The target is a STAS domain-containing protein from Micromonosporaceae, and the binder is a minibinder of 68 residues.

Target sequence: MTEATVGVETGPDGSLIIQPHGILGADDAVELRRALVDAVRHVRPLRLILDLHDVQGLDPINVGTLAAACHLGDDHKVAVFLDNSSAAVAGQLTAAGVPHHRLRGVSSPHPASSGLSHPAASASASGASPSAGAAAGVVARPCDEPGF

Starting binder: SSSDEEEIELLDFLLKQYRFVVKNLERYRKILAEEPSPKVKKIIKMLEKMKEQIKERMKKDLEKIKQN

In silico complex, binder last:
Amino acid sequence: MTEATVGVETGPDGSLIIQPHGILGADDAVELRRALVDAVRHVRPLRLILDLHDVQGLDPINVGTLAAACHLGDDHKVAVFLDNSSAAVAGQLTAAGVPHHRLRGVSSPHPASSGLSHPAASASASGASPSAGAAAGVVARPCDEPGF
Amino acid sequence: SSSDEEEIELLDFLLKQYRFVVKNLERYRKILAEEPSPKVKKIIKMLEKMKEQIKERMKKDLEKIKQN
């Protein structure tokens, strides 16, 4: 029996880590929303890590919930990051308005809008990845204009 | 009660989601009008479904609060 679940644990630096598992359908939206709202409004860690490594799919409402968590975090001084998503999930999150710098560790080299094409900036000498997003700063306004 | 406070907080979060998706839709519809794109149409379809799902959830949550 495969059901979506949401794990919660504390990281070594005091970050709160929320780990959704499986395919989060519309029926999972209330549990996800509760976990995020409680984390940001009541726990208020310095950093909230949404570890998406075991997320195979997201119904649109759950994409929106994850994207909105970034804004809720800003309102409450909680730094929200979305880690380890697939390229497909990262694409949905970017389309829903998640800023590139909050998407880390994307598991595919298909970096439509992932900020993780940049984390190897230290290897910047030759790869298109080092400055691909930053080099496209020519049109960065559409993605970054809303106050990054 | 504390249950009512939780439901109000969740409804407030849904309202923020709604406002965010509406702003995103406005932005992408503007982009589509300037330069048609199948990719942008897909994004708009996802956001439209998201918007309707949020609306329906807000109605349900508001009704739940009224009954309390």
């Amino acid at each position: 029996m495969t059901e979506a679940t949401v794990g919660v644990e504390t990281g070594p630096d005091g970050s709160l880590i929320i780990q959704p598992h499986g395919i989060l359908g519309a029926d999972d939206a209330v549990e996800l929303r509760r976990a995020l709202v409680d984390a940001v409004r009541h726990v208020r860690p310095l950093r909230l890590i949404l570890d998406l490594h075991d997320v195979q799919g997201l119904d649109p409402i759950n994409v929106g919930t994850l994207a909105a968590a970034c804004h809720l975090g800003d309102d409450h001084k909680v730094a929200v990051f979305l880690d380890n998503s697939s390229a497909a999930v990262a694409g949905q999150l970017t389309a829903a308005g998640v800023p590139h710098h909050r998407l880390r560790g994307v598991s595919s080299p298909h970096p439509a809008s992932s900020g993780l094409s940049h984390p190897a900036a230290s290897a910047s000498a030759s790869g298109a990845s080092p400055s691909a997003g930053a080099a496209a700063g020519v049109v960065a306004r559409p993605c970054d204009e809303p106050g990054f | 009660s504390s249950s009512d406070e939780e439901e109000i907080e969740l409804l407030d979060f849904l309202l923020k989601q709604y406002r965010f998706v509406v702003k995103n839709l406005e932005r992408y519809r503007k982009i589509l009008a300037e330069e048609p794109s199948p990719k942008v149409k897909k994004i708009i379809k996802m956001l439209e479904k998201m918007k309707e799902q949020i609306k329906e959830r807000m109605k349900k949550d508001l009704e739940k609060i009224k009954q309390n």

Every structure and every binding effect described here is computed; none has been measured in a laboratory.

The first step combines three swaps, L10F, L14F and I43M. In the starting design, the binder's Leu10 and Leu14 sit on its first helix: Leu10 packs against the target's Arg33, Arg34 and Val37, and Leu14 against Arg33. Ile43, on the second helix, packs on the target's Ala95. The predicted effect is strongly negative, so the starting design remains the parent sequence. The model finds no trustworthy placement for the new side chains. The added bulk of two phenylalanines may be hard to fit, but the three swaps can't be separated here.

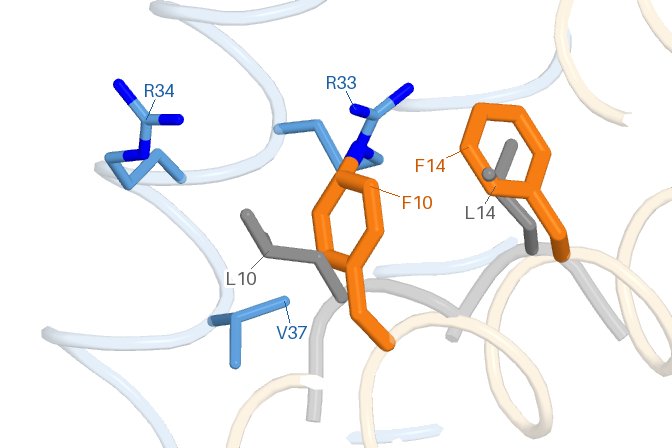
L10F and L14F, with the old side chains in gray, the new ones in orange and the target's Arg33, Arg34 and Val37 in blue. The close-ups each come from a single predicted structure, whose polar contacts are dashed; the text goes by what most predictions agree on, which may be fewer bonds.

Next comes K64H, a single swap near the end of the binder's second helix. Lys64 lies close to the target's Arg34, positive charge facing positive charge. The predicted effect is neutral, and the parent sequence stays as it is. His64 makes no lasting contact with the target. The original like-charge pairing probably costs little, since removing it brings no predicted gain.

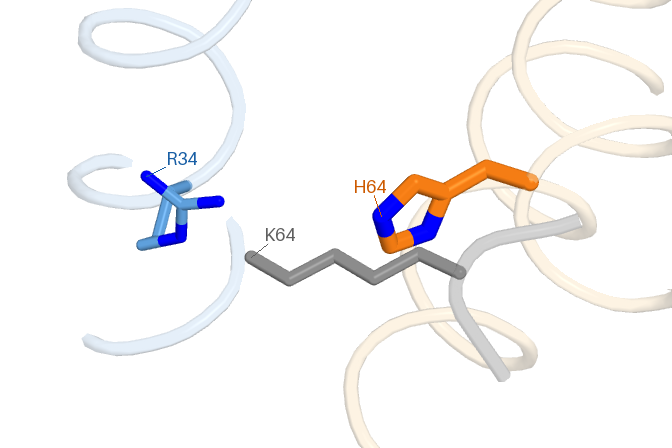
K64H, shown beside the target's Arg34.

The third step is Q17S, in the middle of the first helix. Gln17 packs on the target's Gly64, Thr65 and Ala68 and also hydrogen-bonds to Thr65. This swap is expected to hurt badly, and it is not kept. Ser17 only grazes Gly64 and Ala68, and the hydrogen bond to Thr65 is gone. Elsewhere, the binder's Gln53 loses its hydrogen bond to the target's Asp59. The likeliest reason is size: serine is too short to fill the space that glutamine occupied.

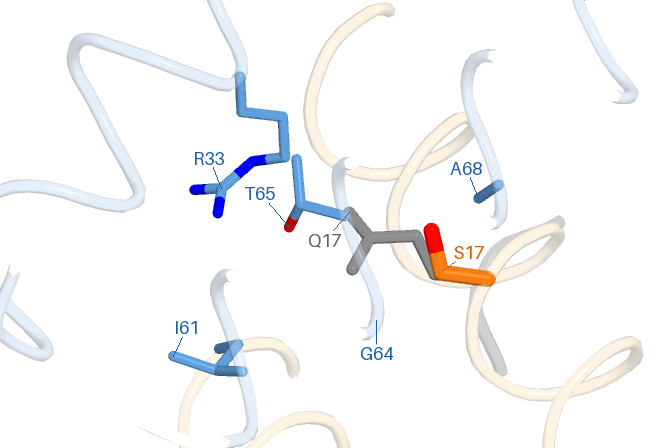
Q17S, with the target's Arg33, Ile61, Gly64, Thr65 and Ala68.

Gln53 is itself the subject of the next step, Q53W. On the second helix, it hydrogen-bonds to the target's Asp59 and to the backbone of Ile61, and packs on Ile61 as well. By the model, the variant is much less likely to bind, and the parent sequence is unchanged. Trp53 packs on the target's Ala29 and Ile61, but both hydrogen bonds disappear. The binder's Gln17 also loses its contacts with Thr65. Tryptophan offers plenty of surface, yet it probably can't replace glutamine's polar contacts here.

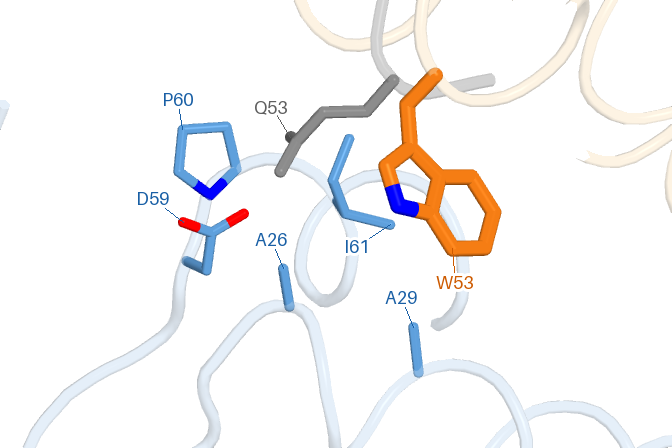
Q53W, with the target's Ala26, Ala29, Asp59, Pro60 and Ile61.

I43M now returns as a lone swap. The binder's Ile43 packs on the target's Ala95. The predicted effect is negative, though not drastic, and isoleucine is retained. Met43 still packs on Ala95, so the listed contacts don't explain the drop.

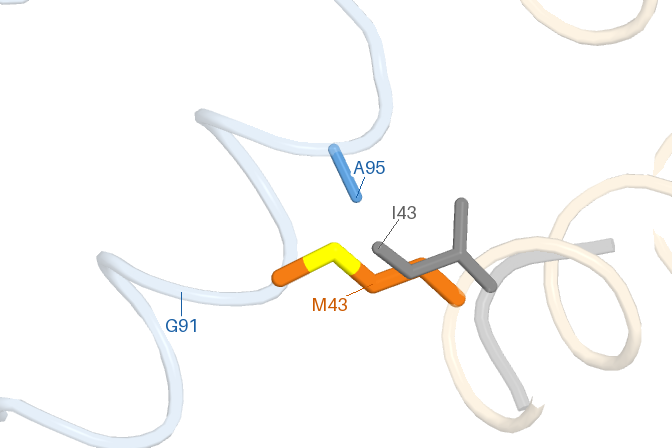
I43M, with the target's Gly91 and Ala95.

In the sixth step, L10Q, the greasy Leu10 gives way to a polar side chain. Leu10 packs on the target's Arg33, Arg34 and Val37. This swap is expected to enhance affinity, and L10Q is carried forward into a new parent sequence. Gln10 hydrogen-bonds to Arg33 while still packing on Arg34 and Val37. The gain comes even though the binder's Glu6 loses its salt bridge with Arg34. A polar side chain probably suits a spot lined by two arginines better than a purely greasy one.

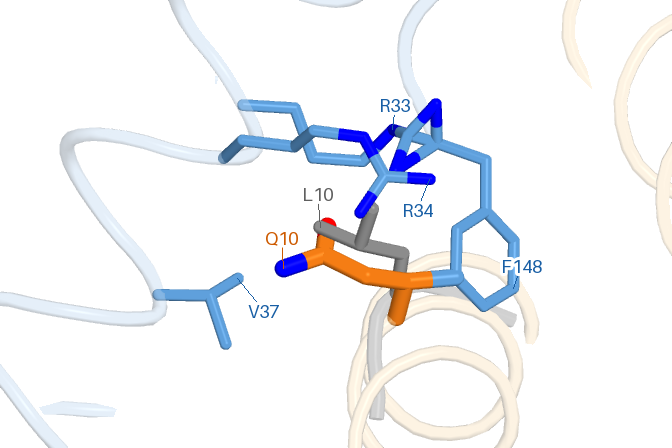
L10Q, with the target's Arg33, Arg34, Val37 and Phe148.

Three swaps on the first helix follow together: L14I, Q17W and F20L. In the new parent sequence, Leu14 packs on the target's Arg33; Gln17 packs on Gly64 and Ala68 and hydrogen-bonds to the backbone of Ile61; Phe20 packs on His71, Ala96 and Gly97. The combination is expected to reduce affinity sharply, and none of it is kept. Ile14 holds its contact, and Trp17 touches more of the target than glutamine did, but Leu20 keeps only His71. The binder's Asp61 also loses its salt bridge with Arg33. A bulky tryptophan may disturb the surrounding fit, although the trio doesn't reveal which swap does the harm.

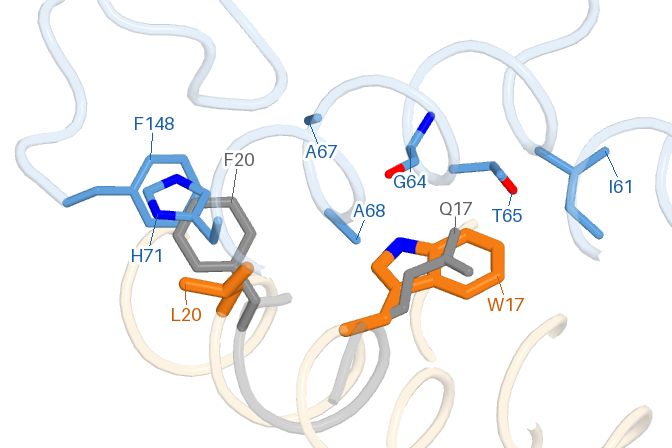
Q17W and F20L, with the target's Ile61, Gly64, Thr65, Ala67, Ala68, His71 and Phe148.

The eighth step takes L11F, D12M and F13I at once. Leu11 has no steady contact with the target. Asp12 forms a salt bridge with the target's Arg41, and Phe13 packs broadly on Arg33, Val37, Thr65, Ala68, Ala69 and Leu72. By the model, this variant is far less likely to bind, so the parent sequence stands. No reliable pose emerges. Methionine can't supply aspartate's negative charge, and isoleucine is smaller than phenylalanine; either loss could contribute, but they are not tested apart.

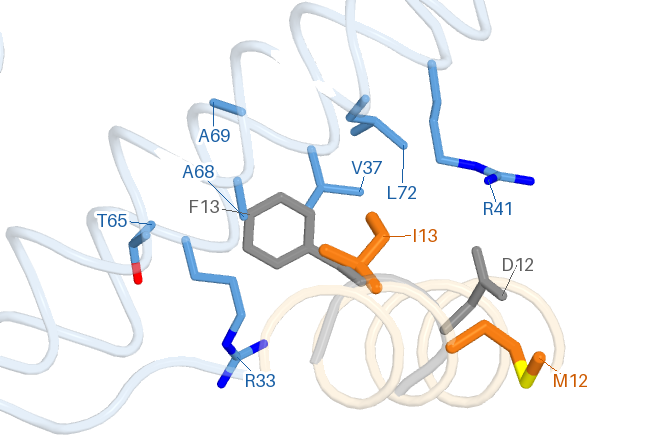
F13I and D12M, the variant laid onto the earlier design's pose, with the target's Arg33, Val37, Arg41, Thr65, Ala68, Ala69 and Leu72.

M50W is a single swap on the second helix, where Met50 packs on the target's Pro60, Val63 and Gly64. The predicted effect is strongly negative, and methionine stays. The model offers no dependable position for Trp50. Tryptophan is much bulkier and more rigid than methionine, so it may not fit with the neighbors the binder has at this point.

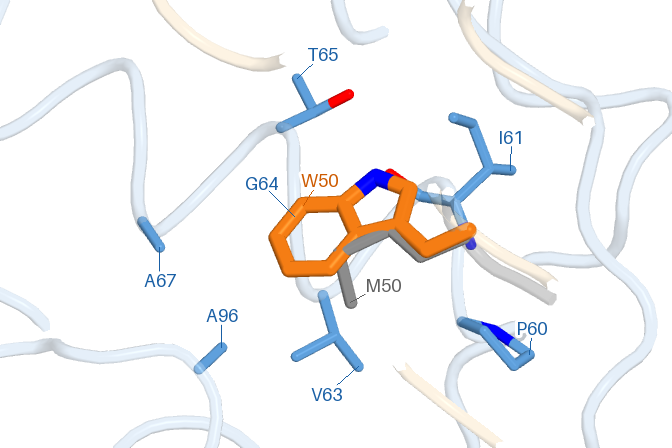
M50W, the variant laid onto the earlier design's pose, with the target's Pro60, Ile61, Val63, Gly64, Thr65, Ala67 and Ala96.

M50W then appears alongside V22L and N24Q. Val22 has no steady contact with the target, Asn24 hydrogen-bonds to the backbone of the target's Ala95 and Ala96, and Met50 packs as before. This set, too, is expected to hurt greatly, and the parent sequence is retained. Again the pose can't be trusted. The earlier result for M50W alone makes the tryptophan a plausible main cause, but the other two swaps can't be cleared by this step.

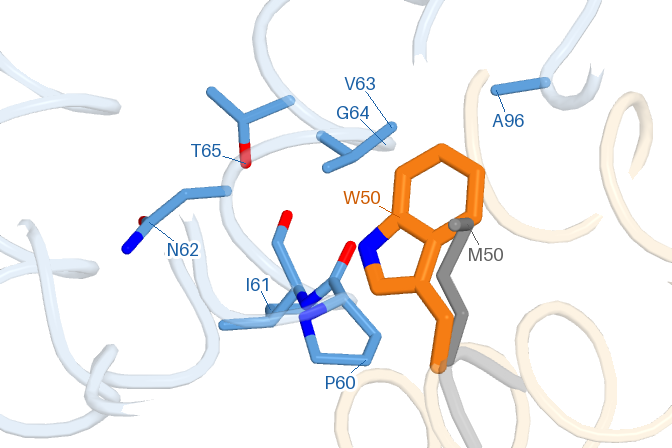
M50W, the variant laid onto the earlier design's pose, with the target's Pro60, Ile61, Asn62, Val63, Gly64, Thr65 and Ala96.

N24Q is then tried by itself. Asn24, on the first helix, makes its hydrogen bonds to the backbone of the target's Ala95 and Ala96. The predicted effect is close to nil, and asparagine remains in the parent sequence. Gln24 keeps the bond to the backbone of Ala95 and packs on Ala96 and Gly97. The two side chains share the same amide chemistry, which probably explains why one can stand in for the other.

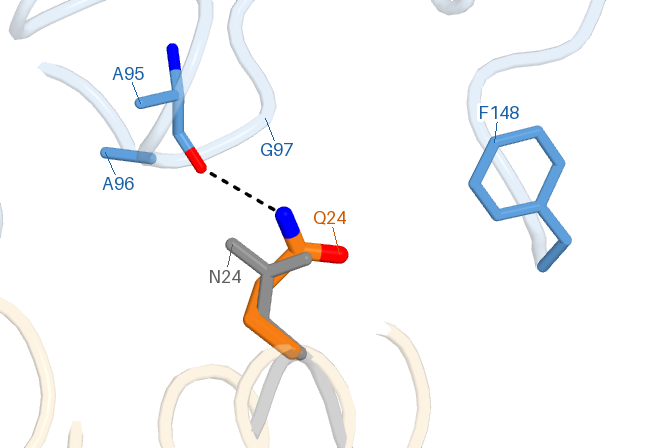
N24Q, the old binder laid onto the new pose, with the target's Ala95, Ala96, Gly97 and Phe148.

The twelfth step is I54A. On the second helix, the binder's Ile54 packs on the target's Ile61. The swap is expected to reduce affinity, and it is dropped. Ala54 hardly reaches Ile61. Alanine's small side chain probably gives up greasy contact with nothing to replace it.

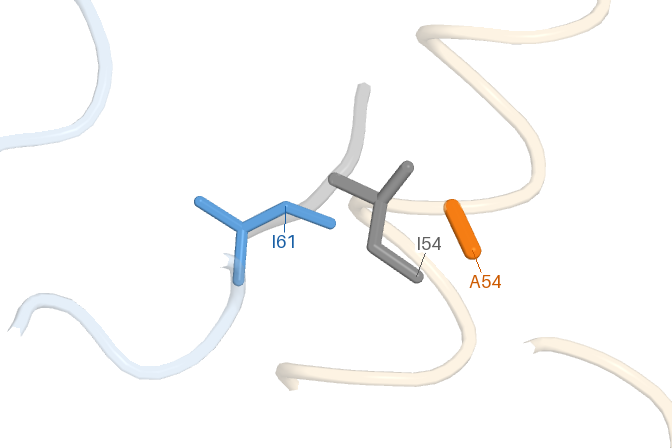
I54A, with the target's Ile61.

Position 17 comes up again with Q17L. Gln17 hydrogen-bonds to the backbone of the target's Ile61 and packs on Gly64 and Ala68. The predicted effect is essentially neutral, and glutamine stays. Leu17 keeps only the packing on Gly64, while the pose shifts and the binder's Glu9 gains contacts with Val37, Arg41 and His42. Those gains may offset the lost polar contact. Leucine also has far more bulk than serine, which fared so badly here.

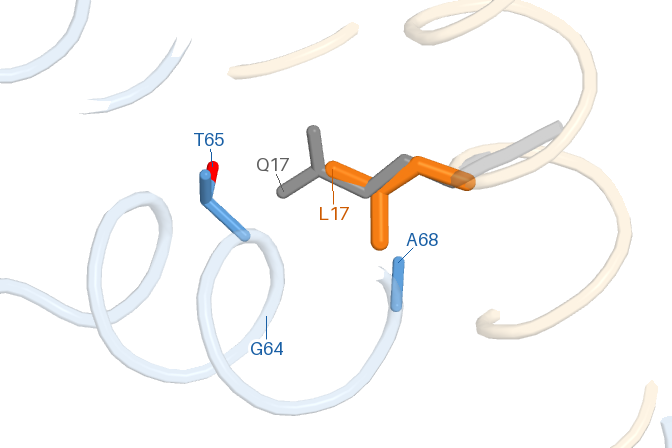
Q17L, the old binder laid onto the new pose, with the target's Gly64, Thr65 and Ala68.

The next step touches three acidic residues: E7G, E9D and D61E. Glu7 forms a salt bridge with the target's Arg34; Glu9 forms one with Arg41 and hydrogen-bonds to His42; Asp61 pairs with Arg33. Together the swaps are expected to hurt, and the parent sequence holds. Gly7 has no steady contact, though the binder's Glu6 takes up the salt bridge with Arg34. Asp9 still packs on Arg41 but loses its salt bridge and the bond to His42, while Glu61 keeps its pairing. Aspartate's shorter reach may matter at position 9, but the shares can't be divided.

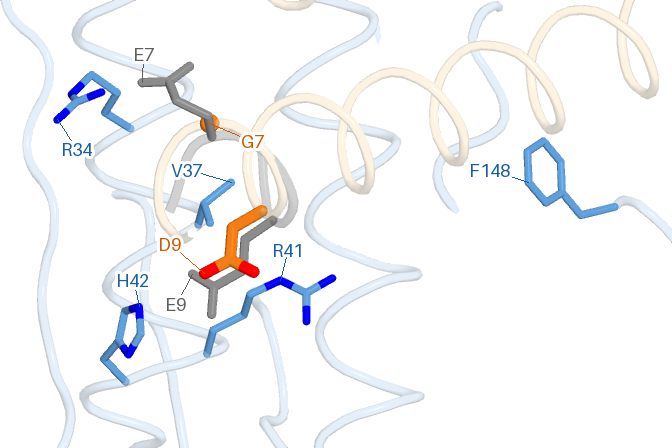
E9D and E7G, with the target's Arg34, Val37, Arg41, His42 and Phe148.

Q53I puts a greasy, branched side chain where Gln53 hydrogen-bonds to the target's Asp59 and to the backbone of Ile61. By the model, the variant is much less likely to bind, and glutamine is kept. No pose can be relied on. Like tryptophan before it, isoleucine can't form the side-chain hydrogen bonds that glutamine makes, and this is the likely shared fault.

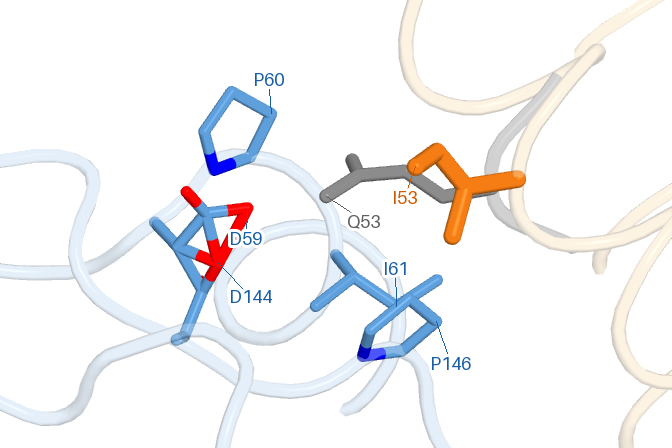
Q53I, the variant laid onto the earlier design's pose, with the target's Asp59, Pro60, Ile61, Asp144 and Pro146.

The sixteenth step joins L14F, M46K and R57V. Leu14 packs on the target's Arg33, Met46 on Pro60 and Gln92, and Arg57 on Val30, with its positive charge close to Arg33. The predicted effect is strongly negative, and the parent sequence is unchanged. The model gives no confident arrangement for the new side chains. Lysine's charge may suit the greasy contact with Pro60 poorly, but no single swap can be blamed.

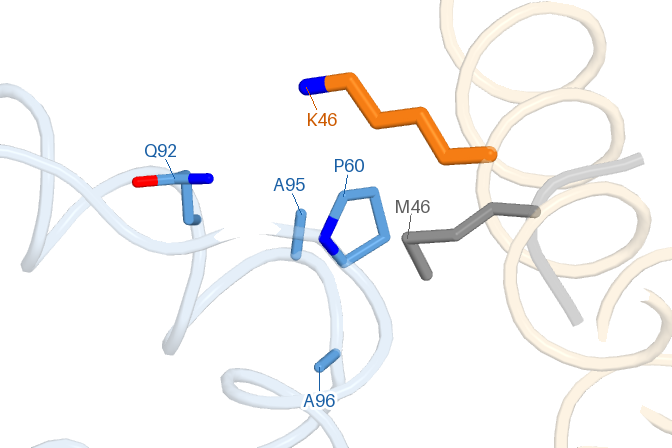
M46K, with the target's Pro60, Gln92, Ala95 and Ala96.

The seventeenth step combines F20L, M50W and R57F. In the parent sequence, Phe20 packs on the target's His71, Ala96 and Gly97; Met50 on Pro60, Val63 and Gly64; and Arg57 on Val30, near the like charge of Arg33. This combination is expected to help, and all three swaps are carried forward. The pose shifts. Leu20 now packs on Ala67, Ala68 and His71, Trp50 on Pro60, Ile61, Gly64 and Ala96, and Phe57 on Ala29, Val30 and Ile61. The binder's Lys16 also gains a salt bridge with the target's Asp75. Trading a charged arginine for greasy phenylalanine near Ala29, Val30 and Ile61 is a sensible contributor, but the gain belongs to the set.

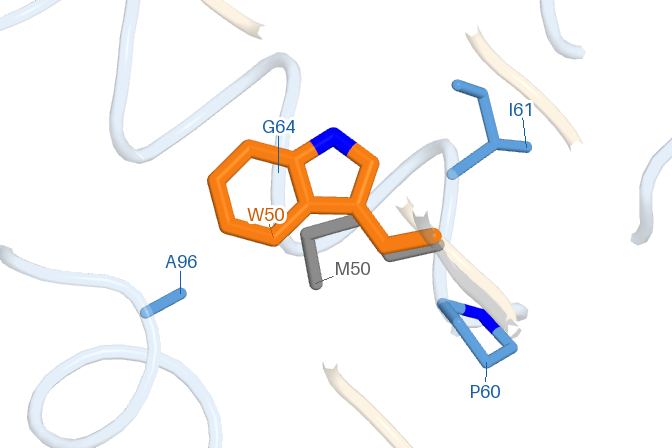
M50W, the old binder laid onto the new pose, with the target's Pro60, Ile61, Gly64 and Ala96.

The run ends here, and this last variant is its best design by prediction, carrying L10Q, F20L, M50W and R57F.

Final binder: SSSDEEEIEQLDFLLKQYRLVVKNLERYRKILAEEPSPKVKKIIKMLEKWKEQIKEFMKKDLEKIKQN

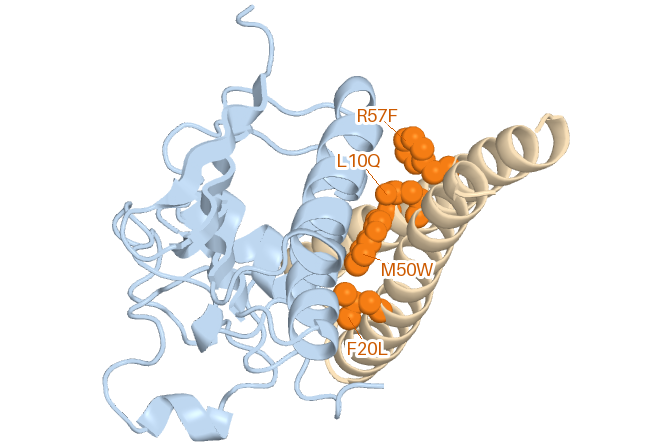
The whole final complex, with the target in pale blue, the binder in pale orange and the side chains that differ from the start as orange spheres.

What the predictions favor for this target is a binder that matches greasy patches with greasy side chains and places polar or acidic ones among the arginines. At position 10, glutamine is favored over leucine beside Arg33 and Arg34. Acids at positions 7, 9, 12 and 61 have arginine partners and look worth keeping, though their replacements were tried only in groups. Position 53 wants glutamine for Asp59 and the backbone of Ile61; tryptophan and isoleucine both fare very poorly there. Position 17 needs more bulk than serine, with glutamine and leucine predicted to be equivalent. Asparagine and glutamine serve equally at 24, and position 64 tolerates either lysine or histidine.

Among the greasy positions, Ile43 is preferred to methionine and Ile54 to alanine. Phe13 covers a wide patch from Arg33 to Leu72, so it is sensible to keep, although its own share is untested. Tryptophan at 50 is the clearest warning against judging a swap in isolation: it is predicted to be harmful alone, yet it belongs to a favorable set with Leu20 and Phe57. Which of those partners makes room for it remains open. The main things to avoid are shortening the side chain at 17, removing glutamine's polar group at 53, and adding bulk without checking that its neighbors can accommodate it.